Student: The target is a Clostridium aspartyl-phosphate phosphatase of the Spo0E family: MLKYEEIYKETGKLIIKIDEMREIMCKLIQEKSDLIDPEIVAVSQELDSVLNKYNKLLETVKIKHSII

The starting antibody Fv, numbered sequentially along each chain, is: VH: EVQLVESGPALVKPTQTLTLTCSFSGFSLSTDVMDVSWIRQPPGKALEWLALIYDGSSSDYITYSSSLKTRLTISKDTSKSQVVLTMTNMDPVDTATYYCARGEFEVRSFSIAFDLWGRGTLVTVSS VL: QPVLTQPPSASGTPGQRVTISCSGSSSNIGRYGVSWYQQVPGTAPKLLIYGNSNRPSGVPDRFSGSKSATSASLAISGLQSEDEADYYCAALISGSPRIQVFGGGTKLTVL

Tutor: All structures and binding outcomes here are computed rather than measured.

Student: What does heavy Asp32Ile do?

Tutor: Heavy Asp32, in CDR-H1, only grazes the target's Lys56. The variant is predicted to bind about as well as the start, so the edit is not kept. Isoleucine brushes the target's Lys56 and Thr60, and heavy Leu29 gains a backbone hydrogen bond to its Glu6. This peripheral position probably makes too little contact for the charge to matter.

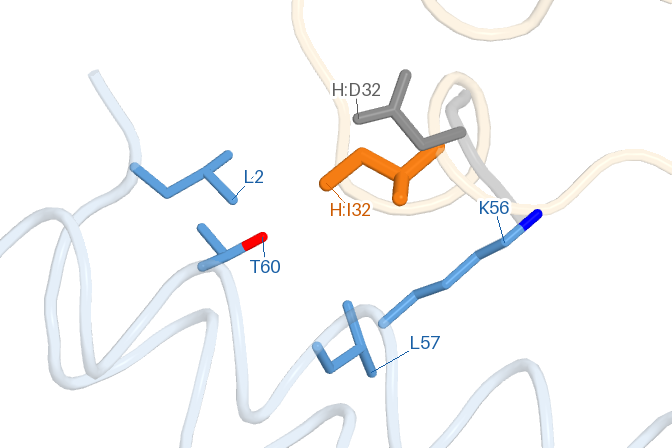
Heavy Asp32Ile near the target's Lys56 and Thr60, with the old side chain gray, the new one orange and target residues blue. Only one of the repeated predictions is pictured each time, with dashes for its possible hydrogen bonds; the text counts only contacts that most of the models share.

Student: And heavy Asp55Ser + Gly56Leu, in CDR-H2?

Tutor: Heavy Asp55 lies against the target's Lys53, forms a salt bridge with Lys56 and makes a backbone hydrogen bond to Ser49. Heavy Gly56 makes one to the target's Asn52. The pair is computed to be strongly unfavorable, leaving no reliable binding pose. Losing the charge or crowding a loop that approaches by its backbone could each be responsible.

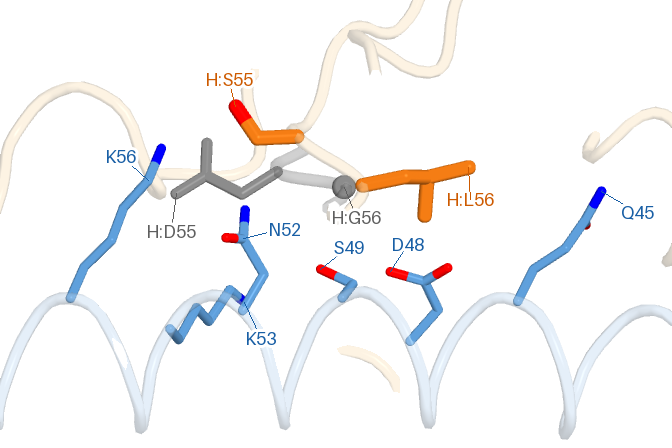
Heavy Asp55Ser + Gly56Leu beside the target's Ser49, Asn52, Lys53 and Lys56.

Student: What about heavy Ser57Ala?

Tutor: Heavy Ser57 hydrogen-bonds to the target's Asp48 through both backbone and side chain. Predicted binding is essentially unchanged, and serine stays. Alanine retains the backbone bond, while heavy Glu104 gains a salt bridge to the target's Lys17. The hydroxyl seems dispensable, unless that new bridge masks its loss.

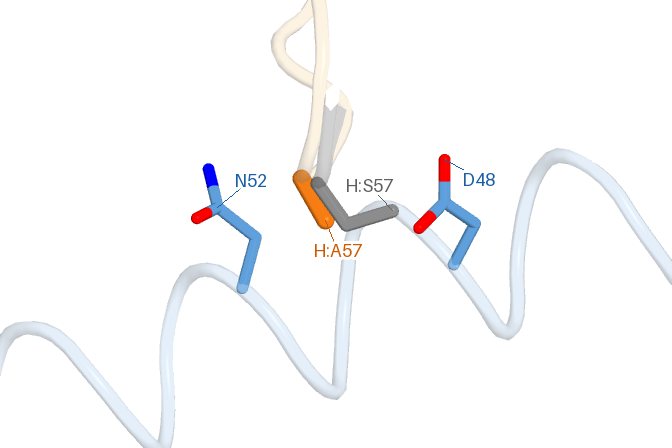
Heavy Ser57Ala with the target's Asp48 and Asn52.

Student: How does heavy Tyr61Asp + Phe110Gly fare?

Tutor: Heavy Tyr61 rests against the target's Gln45 and Asp48, hydrogen-bonding to the latter. Heavy Phe110, in CDR-H3, covers the target's Glu39, Ala42 and Val43. This variant is predicted to bind far worse, and no dependable pose emerges. It removes two aromatic surfaces and may put a negative charge beside the target's Asp48, so the blame can't be apportioned.

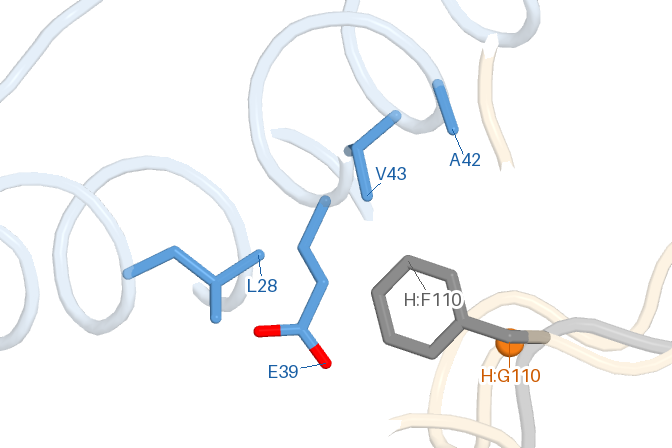
Heavy Phe110Gly near the target's Leu28, Glu39, Ala42 and Val43.

Student: Suppose we take heavy Asp55Gly + Phe110Leu.

Tutor: Heavy Asp55 again supplies the bridge to the target's Lys56, and heavy Phe110 the cover over its Ala42 and Val43. The combination is computed to be highly unfavorable, with no trustworthy placement on the target. Leucine is hydrophobic but may fill the patch poorly, while glycine removes a charge and could loosen CDR-H2. Either might suffice.

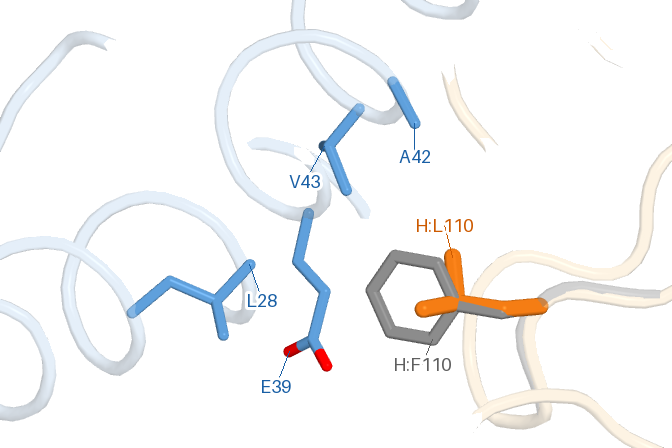
Heavy Phe110Leu near the target's Glu39, Ala42 and Val43, with the variant overlaid on the earlier design's pose.

Student: What happens with light Ser96Leu?

Tutor: Light Ser96, in CDR-L3, touches the target's Val41 and hydrogen-bonds to its Gln45. The variant is predicted to bind more weakly. Leucine contacts the target's Pro38 and Val41 but cannot make the hydrogen bond. The extra nonpolar contact apparently doesn't repay the loss of a polar group here.

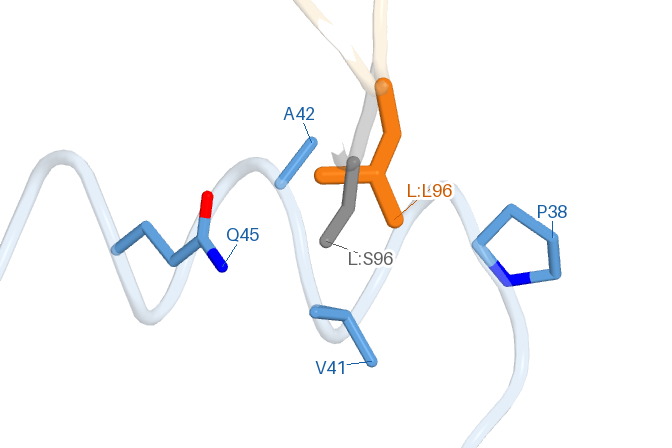
Light Ser96Leu with the target's Pro38, Val41 and Gln45.

Student: And light Arg98His?

Tutor: Light Arg98 forms a salt bridge with the target's Glu46. With histidine, the antibody is predicted to bind much more weakly, and its pose becomes uncertain. Histidine is shorter and mostly uncharged at neutral pH, so it probably can't sustain the bridge. Arginine may also offset the repulsion between that glutamate and nearby heavy Asp35.

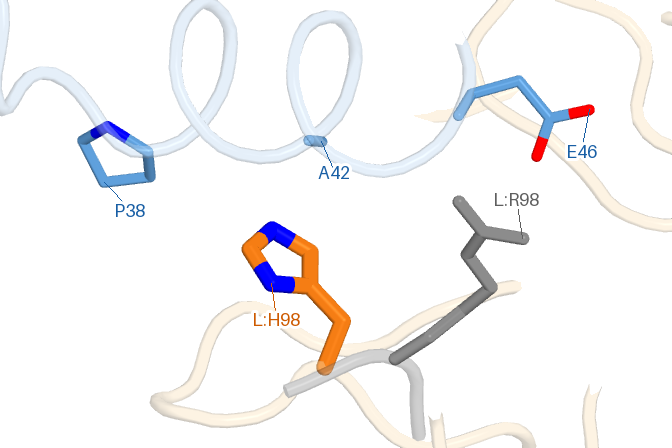
Light Arg98His near the target's Ala42 and Glu46, with the variant overlaid on the earlier design's pose.

Student: What does heavy Tyr61Leu do alone?

Tutor: It replaces the tyrosine that lies on the target's Gln45 and bonds to its Asp48. The edit is computed to be strongly unfavorable, and no convincing pose remains. This isolates heavy position 61: a hydrophobic side chain is not enough, which suggests the ring, the hydroxyl or both are needed.

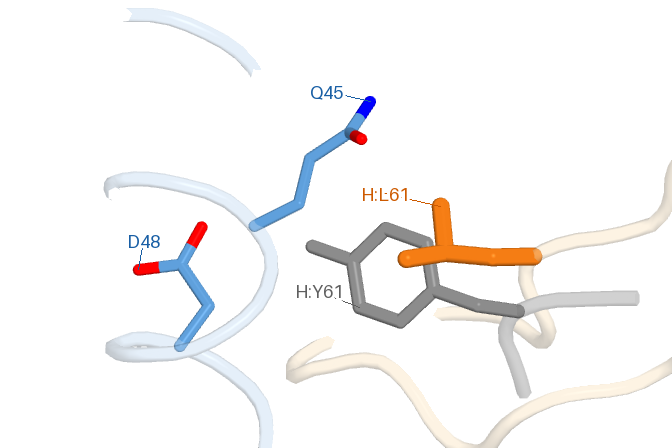
Heavy Tyr61Leu beside the target's Gln45 and Asp48.

Student: How about heavy Tyr61Phe + Phe110Tyr?

Tutor: Heavy Tyr61 gives up the hydroxyl suited to bonding with the target's Asp48, while heavy Phe110, over its Ala42 and Val43, acquires one. Although both rings survive, the variant is predicted to bind far worse and has no reliable pose. The cause could be the lost bond, a polar group forced into a largely nonpolar patch, or both.

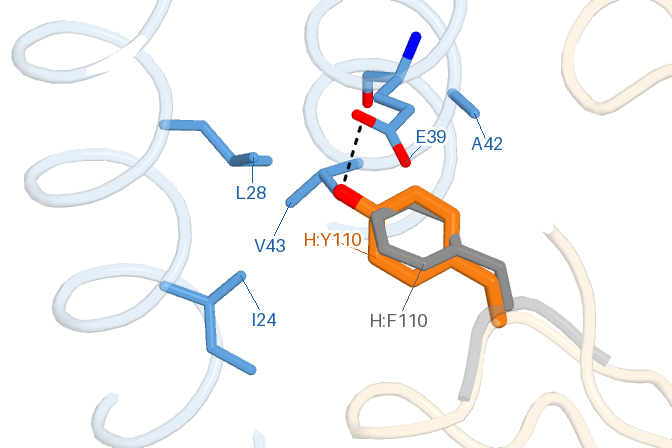
Heavy Phe110Tyr among the target's Ile24, Leu28, Glu39, Ala42 and Val43.

Student: What comes of light Ile93Gln?

Tutor: Light Ile93, in CDR-L3, has no consistent contact with the target. The edit is computed to be very unfavorable. Glutamine makes no lasting contact either, yet the antibody adopts a different pose. Contacts don't explain this, though isoleucine may support the loop's shape from within.

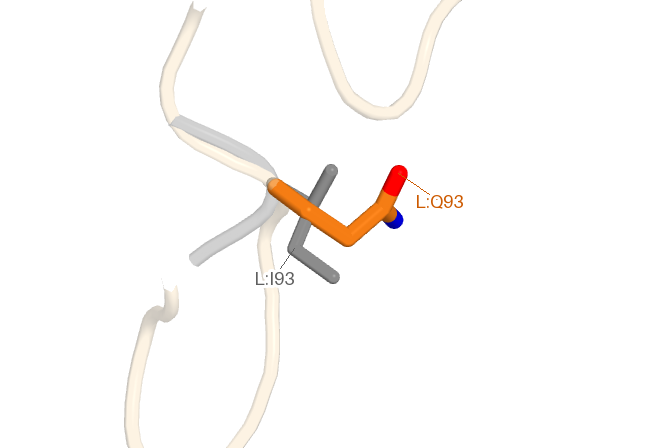
Light Ile93Gln, with the old binder overlaid on the new pose and no target residue near enough to draw.

Student: And heavy Leu29Ile + Gly56Gln?

Tutor: Heavy Leu29 sits against the target's Ile7 and Thr60, and heavy Gly56 makes the backbone bond to its Asn52. This variant is predicted to bind worse. Isoleucine touches the target's Glu6 instead, and glutamine has no persistent contact. Heavy Asp32 now leans on the target's Lys56, and light Arg98 bonds to the backbone of its Ala42, but those gains seem not to cover the losses. Neither edit is isolated, and we still have the starting design.

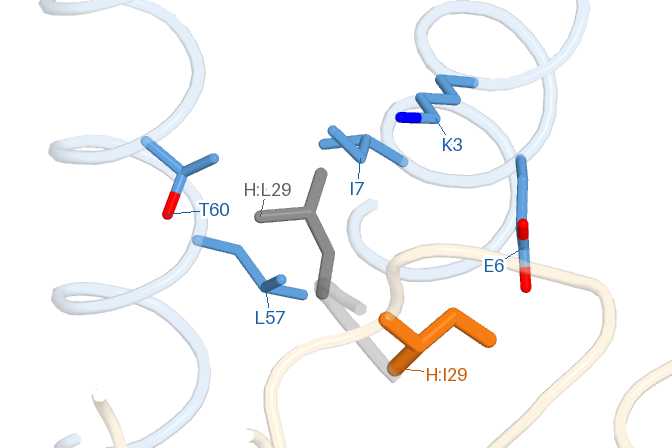
Heavy Leu29Ile near the target's Glu6, Ile7 and Thr60.

Student: What about heavy Tyr54Val?

Tutor: Heavy Tyr54, in CDR-H2, rests on the target's Ser49. The variant is predicted to bind more tightly and becomes the best design so far. Valine contacts the target's Glu46, heavy Phe105 reaches its Val43, and heavy Glu104 pairs with its Lys17.

There are costs. Heavy Asp35 and Asp55 lose their bridges to the target's Lys53 and Lys56, heavy Phe27 leaves its Glu6, and light Arg31 nears the like-charged Lys32 of the target. Perhaps the smaller side chain lets the loops settle more comfortably against the helices.

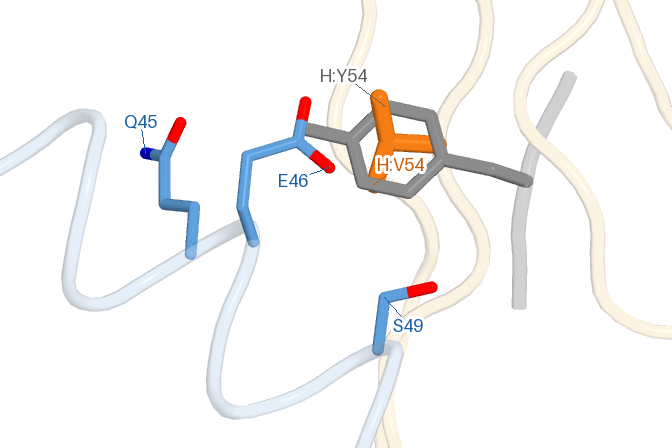
Heavy Tyr54Val with the target's Gln45, Glu46 and Ser49.

Student: With that valine in place, what does heavy Arg108Phe + light Gly95Leu do?

Tutor: Heavy Arg108 lies against the target's Glu20 and forms salt bridges with Glu20 and Glu23, although the target's Lys27 is also close. Light Gly95 just skims the target's Pro38 and Ala42. Against the best design so far, the pair is computed to be strongly unfavorable, with no credible pose. Phenylalanine cannot pair with those acids, and leucine may crowd CDR-L3, but their effects can't be separated.

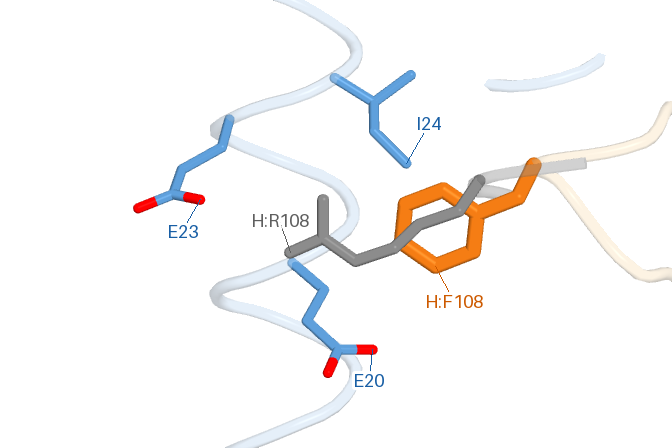
Heavy Arg108Phe beside the target's Glu20, Glu23 and Ile24.

Student: And heavy Ser57Thr + light Ser96Gln?

Tutor: Heavy Ser57 has its backbone and side-chain bonds to the target's Asp48, and light Ser96 now touches the target's Pro38 and Val41. The variant is predicted to bind better, so both edits join heavy Val54 in the best design so far.

Threonine preserves the bonds and adds packing against the target's Asp48, Leu51 and Asn52, plausibly thanks to its extra methyl group. Glutamine makes no stable contact. Heavy Asp55 gains a backbone bond to the target's Asn52, light Arg31 a bridge to its Glu31, and light Pro97 contact with its Pro38, while heavy Val54 leaves Glu46. The gain belongs to the pair, since neither edit appears alone.

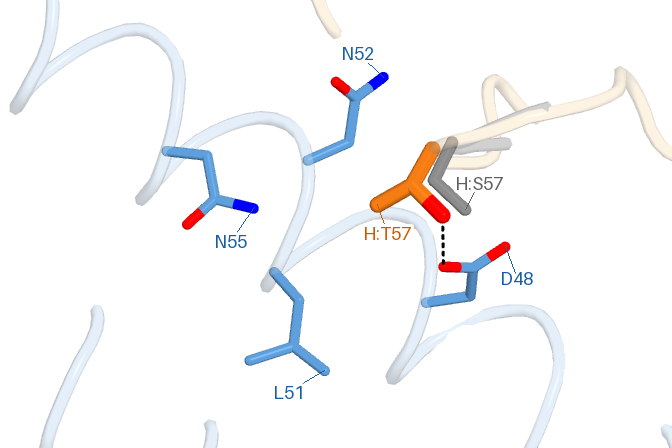
Heavy Ser57Thr with the target's Asp48, Leu51 and Asn52.

Student: From there, how does heavy Asp35Gly + Phe105Asp fare?

Tutor: Heavy Asp35 sits near the like-charged Glu46 of the target, and heavy Phe105 presses against the target's Met21, Val43 and Glu46. This variant is predicted to bind far more weakly, with no dependable pose, and is dropped. Glycine might relieve one repulsion, but the new aspartate could create another while removing hydrophobic contact. The effect of removing heavy Asp35 alone remains unknown.

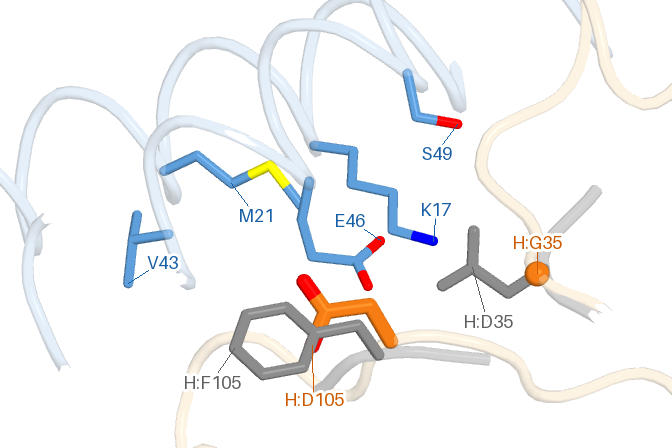
Heavy Asp35Gly + Phe105Asp near the target's Met21, Val43 and Glu46, with the variant overlaid on the earlier design's pose.

Student: Which design is best overall?

Tutor: The one with heavy Tyr54Val + heavy Ser57Thr + light Ser96Gln. It is predicted to bind far better than the start, with a confidently modelled interface: VH: EVQLVESGPALVKPTQTLTLTCSFSGFSLSTDVMDVSWIRQPPGKALEWLALIVDGTSSDYITYSSSLKTRLTISKDTSKSQVVLTMTNMDPVDTATYYCARGEFEVRSFSIAFDLWGRGTLVTVSS VL: QPVLTQPPSASGTPGQRVTISCSGSSSNIGRYGVSWYQQVPGTAPKLLIYGNSNRPSGVPDRFSGSKSATSASLAISGLQSEDEADYYCAALISGQPRIQVFGGGTKLTVL

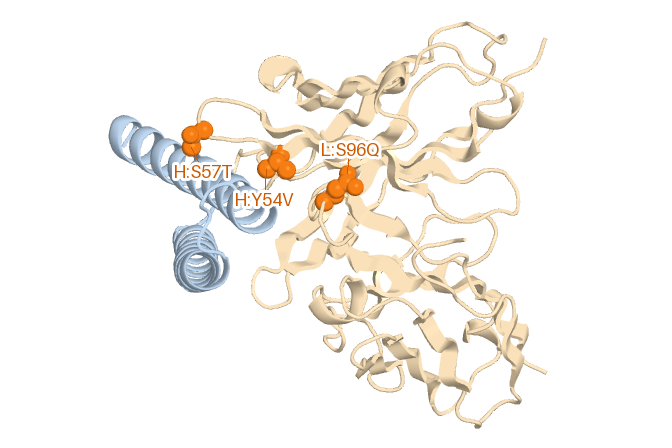
The final complex, with the target pale blue, the binder pale orange and side chains that differ from the start as orange spheres.

Student: So what does this target want from a binder?

Tutor: The predictions favor hydrophobic cover over the target's Met21, Ile24, Ala42 and Val43, supplied by heavy Phe105, Val107 and Phe110. Around it they favor complementary charges: light Arg98 for the target's Glu46, heavy Arg108 for Glu20 and Glu23, light Arg31 for Glu31 and Glu39, and heavy Glu104 for Lys17.

Along the target's Gln45 to Asn52, they favor tyrosine at heavy 61 and a compact CDR-H2 making backbone hydrogen bonds, with valine at 54, glycine at 56 and threonine at 57.

Single edits argue against leucine at heavy 61 or light 96, histidine at light 98, and glutamine at light 93, even though that position has no steady target contact. Replacing heavy Asp55, Gly56, Phe105, Arg108 or Phe110 also looks risky, but that evidence comes only from paired edits.